Scientist: The target is a PepSY-like, beta-lactamase-inhibitor-like protein from Flavobacteriaceae, possibly a single domain of it: MTSEAIHTEIIDRKTVDDIEIIQENPDNYPKGKSNIYAKNSEGKIVWYAELPLTGDIYPNPIQWNKSLNAKAKNWDEFYVDNQDTFTVSSWHSYTVSISYETGKIIQSEFTK

The starting binder is this nanobody: EVQLVESGGGLVQAGGSLRLSCVASGISIKDHSLAWYRQPPGNERDWVATISDDETYYADSVKGRFTVSRDNAKNTLYLQMNSLEPEDTATYYCWDSYYGIWGQGTLVTVSS

The two are predicted to dock like this:
Amino acid sequence: MTSEAIHTEIIDRKTVDDIEIIQENPDNYPKGKSNIYAKNSEGKIVWYAELPLTGDIYPNPIQWNKSLNAKAKNWDEFYVDNQDTFTVSSWHSYTVSISYETGKIIQSEFTK
Amino acid sequence: EVQLVESGGGLVQAGGSLRLSCVASGISIKDHSLAWYRQPPGNERDWVATISDDETYYADSVKGRFTVSRDNAKNTLYLQMNSLEPEDTATYYCWDSYYGIWGQGTLVTVSS
Repeated sequence: MTSEAIHTEIIDRKTVDDIEIIQENPDNYPKGKSNIYAKNSEGKIVWYAELPLTGDIYPNPIQWNKSLNAKAKNWDEFYVDNQDTFTVSSWHSYTVSISYETGKIIQSEFTK
Repeated sequence: EVQLVESGGGLVQAGGSLRLSCVASGISIKDHSLAWYRQPPGNERDWVATISDDETYYADSVKGRFTVSRDNAKNTLYLQMNSLEPEDTATYYCWDSYYGIWGQGTLVTVSS
């Protein structure tokens, strides 16, 4: 069974345990709504990914199974493997790590 | 050194075709989500196509004209662009989801 888009084209998706994480194209996406969300095995939305700012959106592609490295000393260490999170950058230049379980931002850095 | 290098751009007449390549070095792209984005002159970077676990996704503006594919043995991502239009003029970038890196871009100019 293929998950259907809500508003715009699906850019990417991944199943983690029993949930499916979906990113939709930000172009023409409803203002004020997050374009990354999760559905359970019944097809019901369990969360929308938290936005770092009101009116923000996620146009950049997702790095699956990654989080920001709070101990990074250089570019080579900026991301670390994390099976519980994904990392993505917003329109307003925040790079955020988001929990698969909750859809909440657990780390955020302003990046250009 | 880890990098993605795009090539195959150039000047082409409307209705023509081009095939872009994105060669990865210092990394393997096997089993990664990979994408093509493009940046038209004076505009922001827009999503074009994604290949993830042999599923492909396309922006509505390129469906039926562009085909994304990969060759894991050559560590290369491809974008076949057919029936090119002047609105396809942009710098095209490839992206790897695991490493979170972009290529340097290859310019495609489509003339009337």

Where do they meet?

Colleague: Mainly along the target's strand and loop residues from E9 to R13 and from P61 to K66. Binder S33, T50 and S52 gather around target D12, while binder W47 and Y57 lie against target I11. Binder Y37, W95 and W102 surround target P61. Numbering is sequential along each chain and follows no antibody scheme. All structures and effects here come from computation, with nothing measured by experiment.

Scientist: Each mutant faces the best design so far, the incumbent. What does Y99S in CDR3 do?

Colleague: Predicted affinity is higher, so this mutant becomes the incumbent. Tyrosine and serine both merely graze target Q63. The ring appears dispensable, but the contacts don't explain why removing it helps.

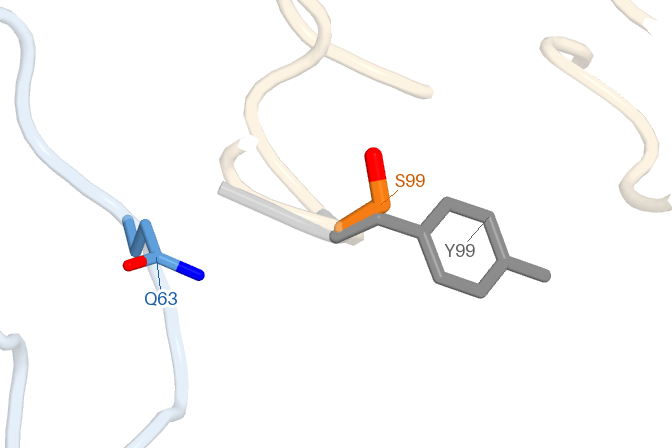
Y99S beside target Q63, with the old side chain gray, the new one orange and target residues blue. These views use one predicted model apiece and draw its polar contacts as dashes; a bond that most other predictions lack is treated as absent in the text.

Scientist: What about W95F with G100R, both in CDR3?

Colleague: A large predicted loss. Binder W95 rests against target P61, I62 and Q63, and binder G100 brushes that same Q63. With a smaller ring and a long cation in their places, the mutant has no reliable pose. This pair alone can't tell us which swap is responsible.

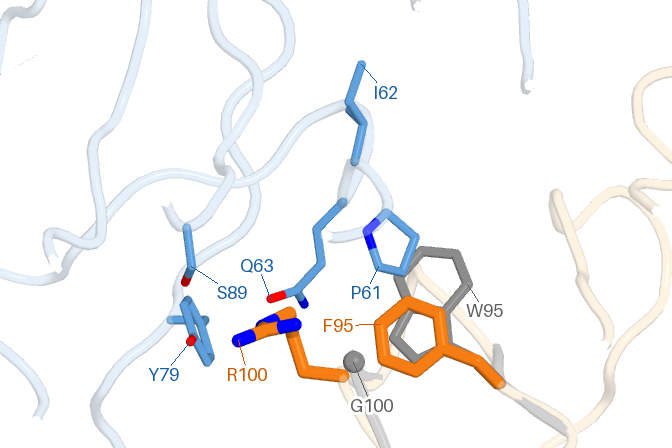
W95F and G100R overlaid on the incumbent's pose, near target P61, I62 and Q63.

Scientist: And Y57E in CDR2 with G100I?

Colleague: Predicted affinity is far lower. Binder Y57 lies along target I10 through R13 and hydrogen-bonds to that arginine. The mutant gives up this aromatic surface while adding bulk at position 100, and it can't be placed with confidence. Either swap could be the cause.

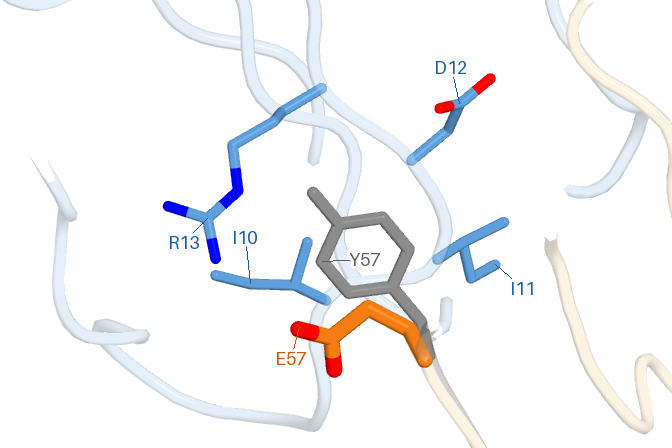
Y57E overlaid on the incumbent's pose, beside target I10 through R13.

Scientist: How does T50S in CDR2 fare?

Colleague: It gives a predicted loss. Serine keeps the hydrogen bond to the backbone of target I11 but loses threonine's packing against target D12. The methyl group seems useful in this incumbent.

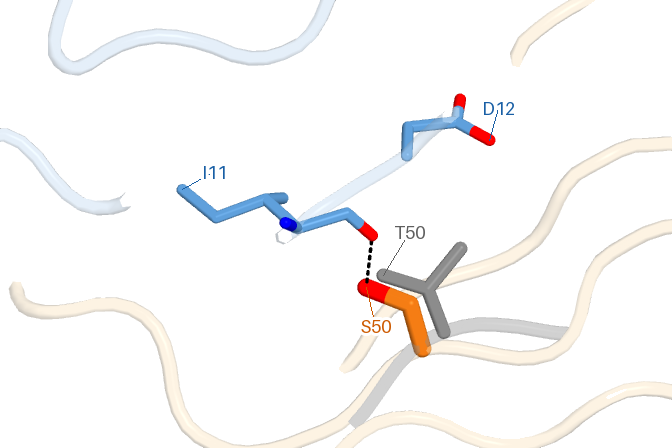
T50S beside target I11 and D12.

Scientist: What happens with S97F in CDR3?

Colleague: Predicted affinity falls steeply. The serine only skims target I62 and Q63, yet phenylalanine leaves no convincing complex. There may be too little room for a ring, however light the existing contact.

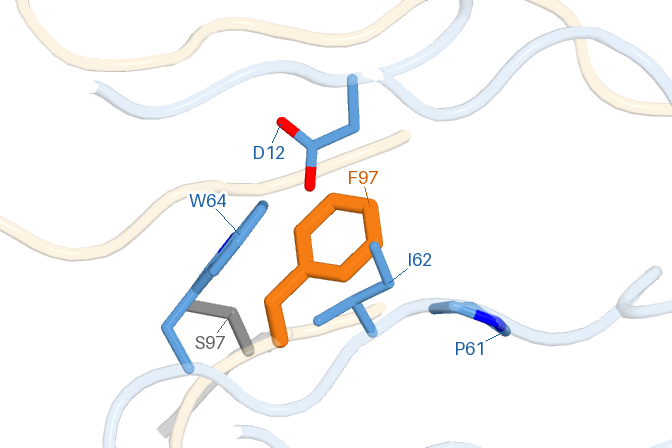
S97F among target D12, P61, I62 and W64.

Scientist: And S97T?

Colleague: Also a large predicted loss, with no dependable pose. Threonine keeps the hydroxyl and adds only a methyl branch, which suggests that space or loop shape is tightly constrained here.

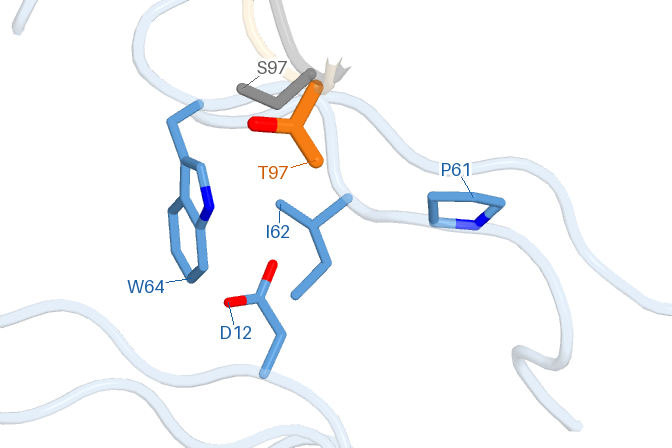
S97T among target D12, P61, I62 and W64.

Scientist: What does Y57D do?

Colleague: Predicted affinity is much lower. An acid might seem a natural partner for target R13, but the mutant finds no clear binding position. Aspartate probably cannot replace the broad surface that tyrosine lays across target I10 through R13.

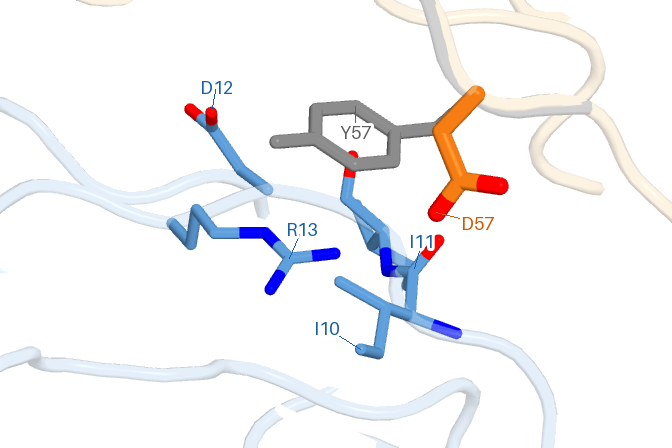
Y57D overlaid on the incumbent's pose, beside target I10 through R13.

Scientist: How about S33R in CDR1?

Colleague: The predicted loss is large. Serine hydrogen-bonds to target D12, whereas the arginine mutant has no trustworthy placement. Its charge complements the aspartate, but it is probably too long for a spot that serine already reaches.

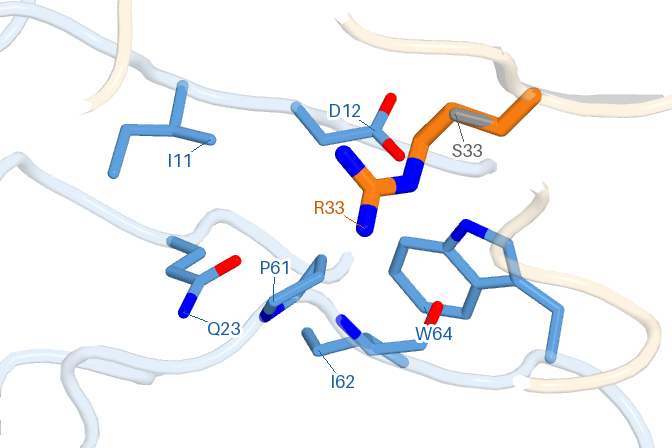
S33R overlaid on the incumbent's pose, near target I11, D12, P61 and W64.

Scientist: What comes of A59V in CDR2?

Colleague: A predicted gain, and the swap joins Y99S in the incumbent. Alanine lightly touches target E9, and valine also brushes target N25. It may fill a little space at the rim, though such faint contacts are thin evidence.

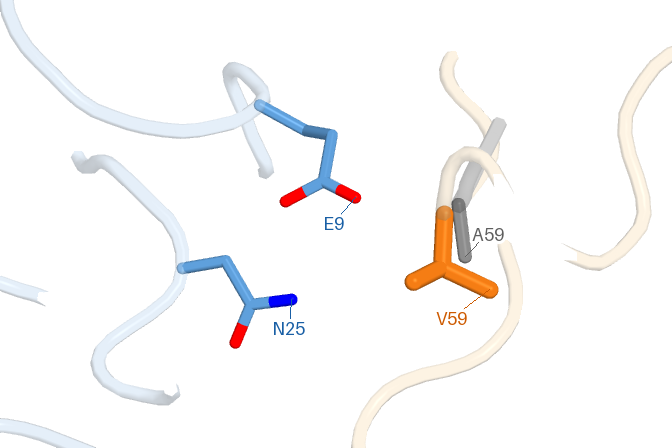
A59V beside target E9 and N25.

Scientist: And D53E, in the same loop?

Colleague: Predicted affinity is lower. Neither acid makes a lasting contact with the target in this setting, so the contacts leave the result unexplained.

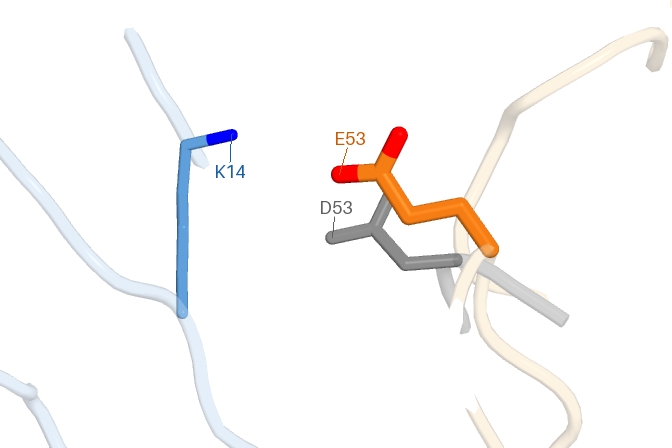
D53E near target K14.

Scientist: What about W95Y?

Colleague: Predicted affinity rises, and the swap is kept. Tyrosine still packs against target P61, gives up tryptophan's packing on target Q63, and hydrogen-bonds to the backbone of target I62.

Other contacts shift too. Binder S97 gains a hydrogen bond to target D12 and a backbone-to-backbone one with target W64, while binder T50 moves its packing from target D12 to I11. Binder Y37 loses a hydrogen bond to the backbone of target P59, and binder W47 no longer packs against target N25. The smaller, hydroxyl-bearing ring plausibly lets CDR3 settle closer.

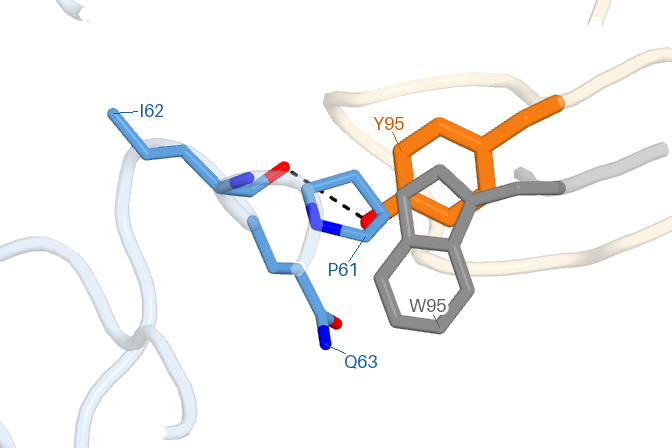
W95Y beside target P61, I62 and Q63.

Scientist: What do T50S and D53E do together on this incumbent?

Colleague: They give a predicted gain, and both are carried forward. Binder S50 keeps the bond to the backbone of target I11 but sheds the packing there. Where binder D53 has no stable partner, E53 lies along target R13, K14 and T15, forming a salt bridge with the arginine and hydrogen bonds to the threonine's backbone and side chain. It also approaches the like-charged target E20. Binder S52 gains a hydrogen bond to target D12, and binder D60 loses its packing on target E9.

Each swap alone is a predicted loss in an earlier incumbent. Perhaps W95Y brings the longer glutamate within reach, or perhaps the two swaps depend on each other. These mutants can't separate those possibilities.

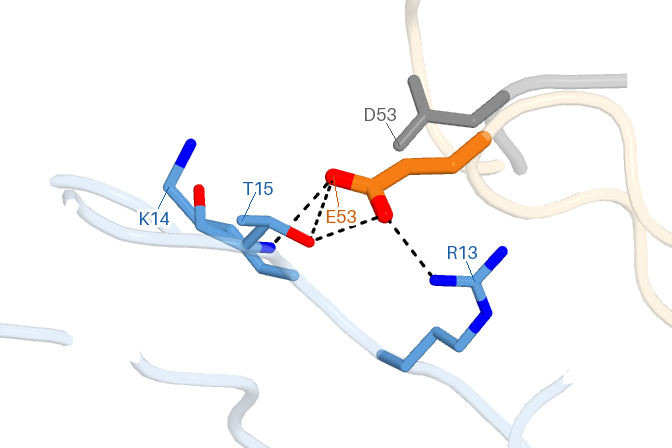
D53E beside target R13, K14 and T15.

Scientist: How does G100N fare?

Colleague: Predicted affinity drops sharply. Asparagine packs against and hydrogen-bonds to target Q63, which glycine hardly reaches, but binder Y98 loses its backbone hydrogen bond to target K66. The added contact may come at the cost of the loop's shape.

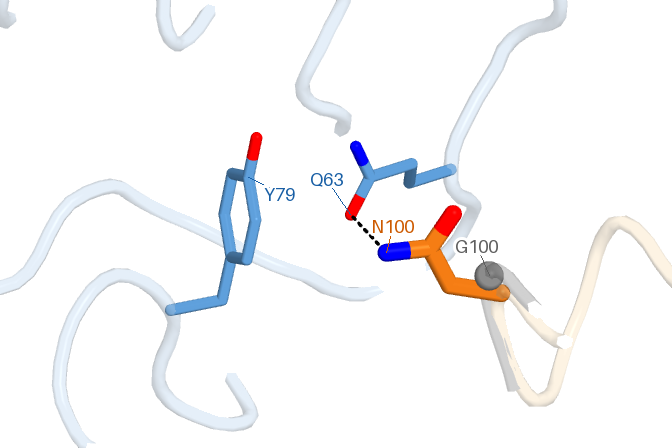
G100N near target Q63 and Y79.

Scientist: And S97T with G100S?

Colleague: A large predicted loss, with no credible pose. Binder S97 now bonds to target D12 and W64, and a branch could disturb that fit. S97T alone is already costly in an earlier incumbent, so the effect of serine at 100, near target Q63, remains unknown.

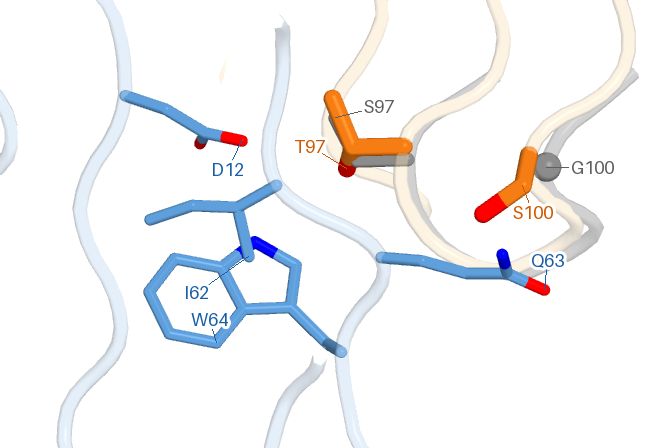
S97T and G100S overlaid on the incumbent's pose, near target D12, I62, Q63 and W64.

Scientist: What does Y98R in CDR3 do?

Colleague: Predicted affinity is far lower. Tyrosine rests on target W64, hydrogen-bonds to target K14 and uses its backbone to bond to target K66. The arginine mutant can't be positioned reliably, possibly because those lysines repel another positive charge.

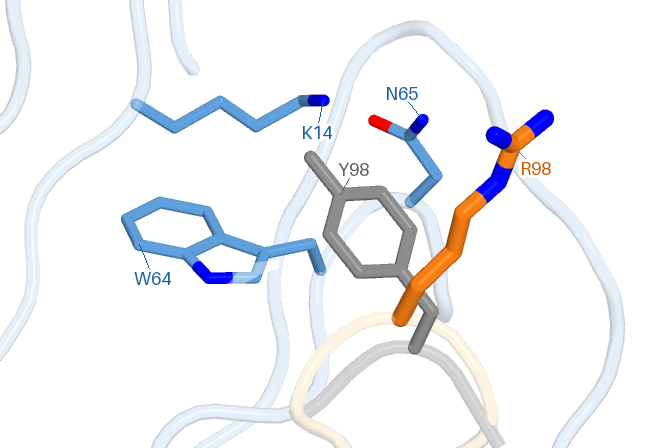
Y98R near target K14, W64 and N65.

Scientist: What about E53D with Y57E?

Colleague: That pair brings a heavy predicted loss and no well-defined complex. It shortens the acid reaching target R13 through T15 and removes the ring lying on target I10 and R13. Both swaps could loosen the hold on that arginine, but their shares are unknown.

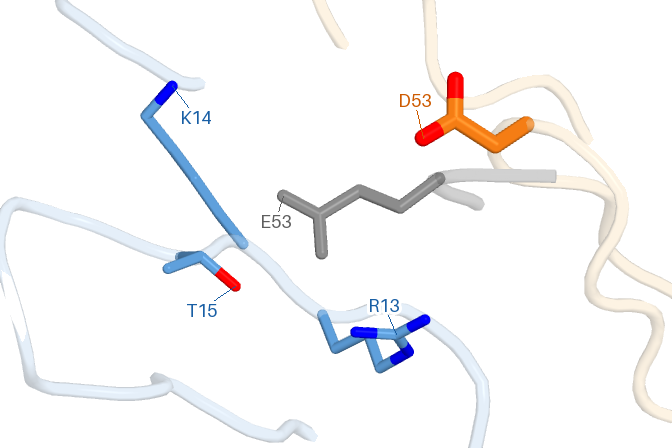
E53D overlaid on the incumbent's pose, beside target R13, K14 and T15.

Scientist: And Y98D?

Colleague: Predicted affinity is essentially unchanged, so the incumbent keeps Y98. Aspartate trades tyrosine's contacts for a salt bridge with target K14, and binder S52 picks up packing against target R13. The trade seems even. Together with Y98R, it suggests that charge matters more here than a ring.

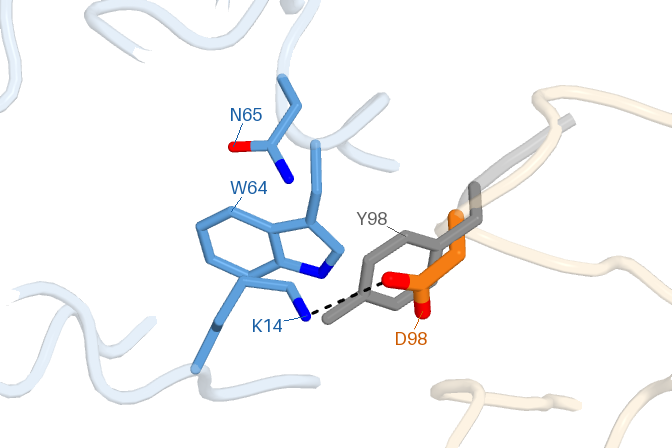
Y98D near target K14, W64 and N65.

Scientist: What does G100R do alone?

Colleague: It causes a large predicted loss. Glycine's glancing contact with target Q63 gives way to an uncertain pose. Since asparagine is costly too, the loop probably needs glycine's small size or backbone freedom.

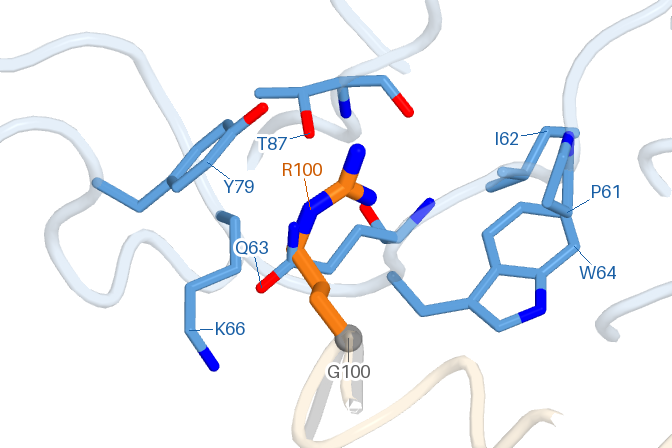
G100R overlaid on the incumbent's pose, near target P61 through W64, K66 and Y79.

Scientist: Which design comes out best overall?

Colleague: The one carrying T50S, D53E, A59V, W95Y and Y99S: EVQLVESGGGLVQAGGSLRLSCVASGISIKDHSLAWYRQPPGNERDWVASISEDETYYVDSVKGRFTVSRDNAKNTLYLQMNSLEPEDTATYYCYDSYSGIWGQGTLVTVSS

Its predicted affinity is far higher than the starting nanobody's, and its interface is modelled with confidence.

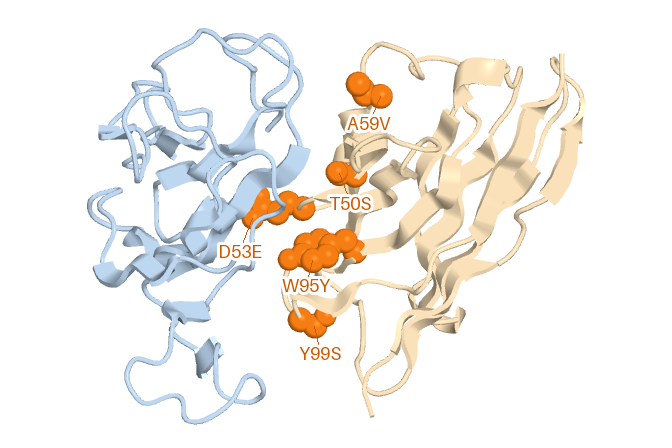
The final complex, with the target pale blue, the binder pale orange and the changed side chains as orange spheres.

Scientist: So what does this target want from a binder?

Colleague: The predictions favor small hydroxyl side chains around target I11 and D12, supplied by binder S33, S50, S52 and S97. They favor aromatic surfaces on either side, with binder W47 and Y57 along target E9 through R13, and binder Y37, Y95 and W102 around target P61. Tyrosine at 95 also offers a hydrogen bond to the target's backbone. Binder E53 holds target R13 through T15, though its predicted benefit appears only alongside binder S50 and Y95. At the binder's rim, valine suits 59 and serine suits 99, while 98 accepts tyrosine or aspartate.

They argue against an acid in place of the binder's ring at 57, arginine at 33 or 98, enlarging S97, and replacing G100. They also suggest that a swap rejected in one incumbent deserves another look once the interface has shifted.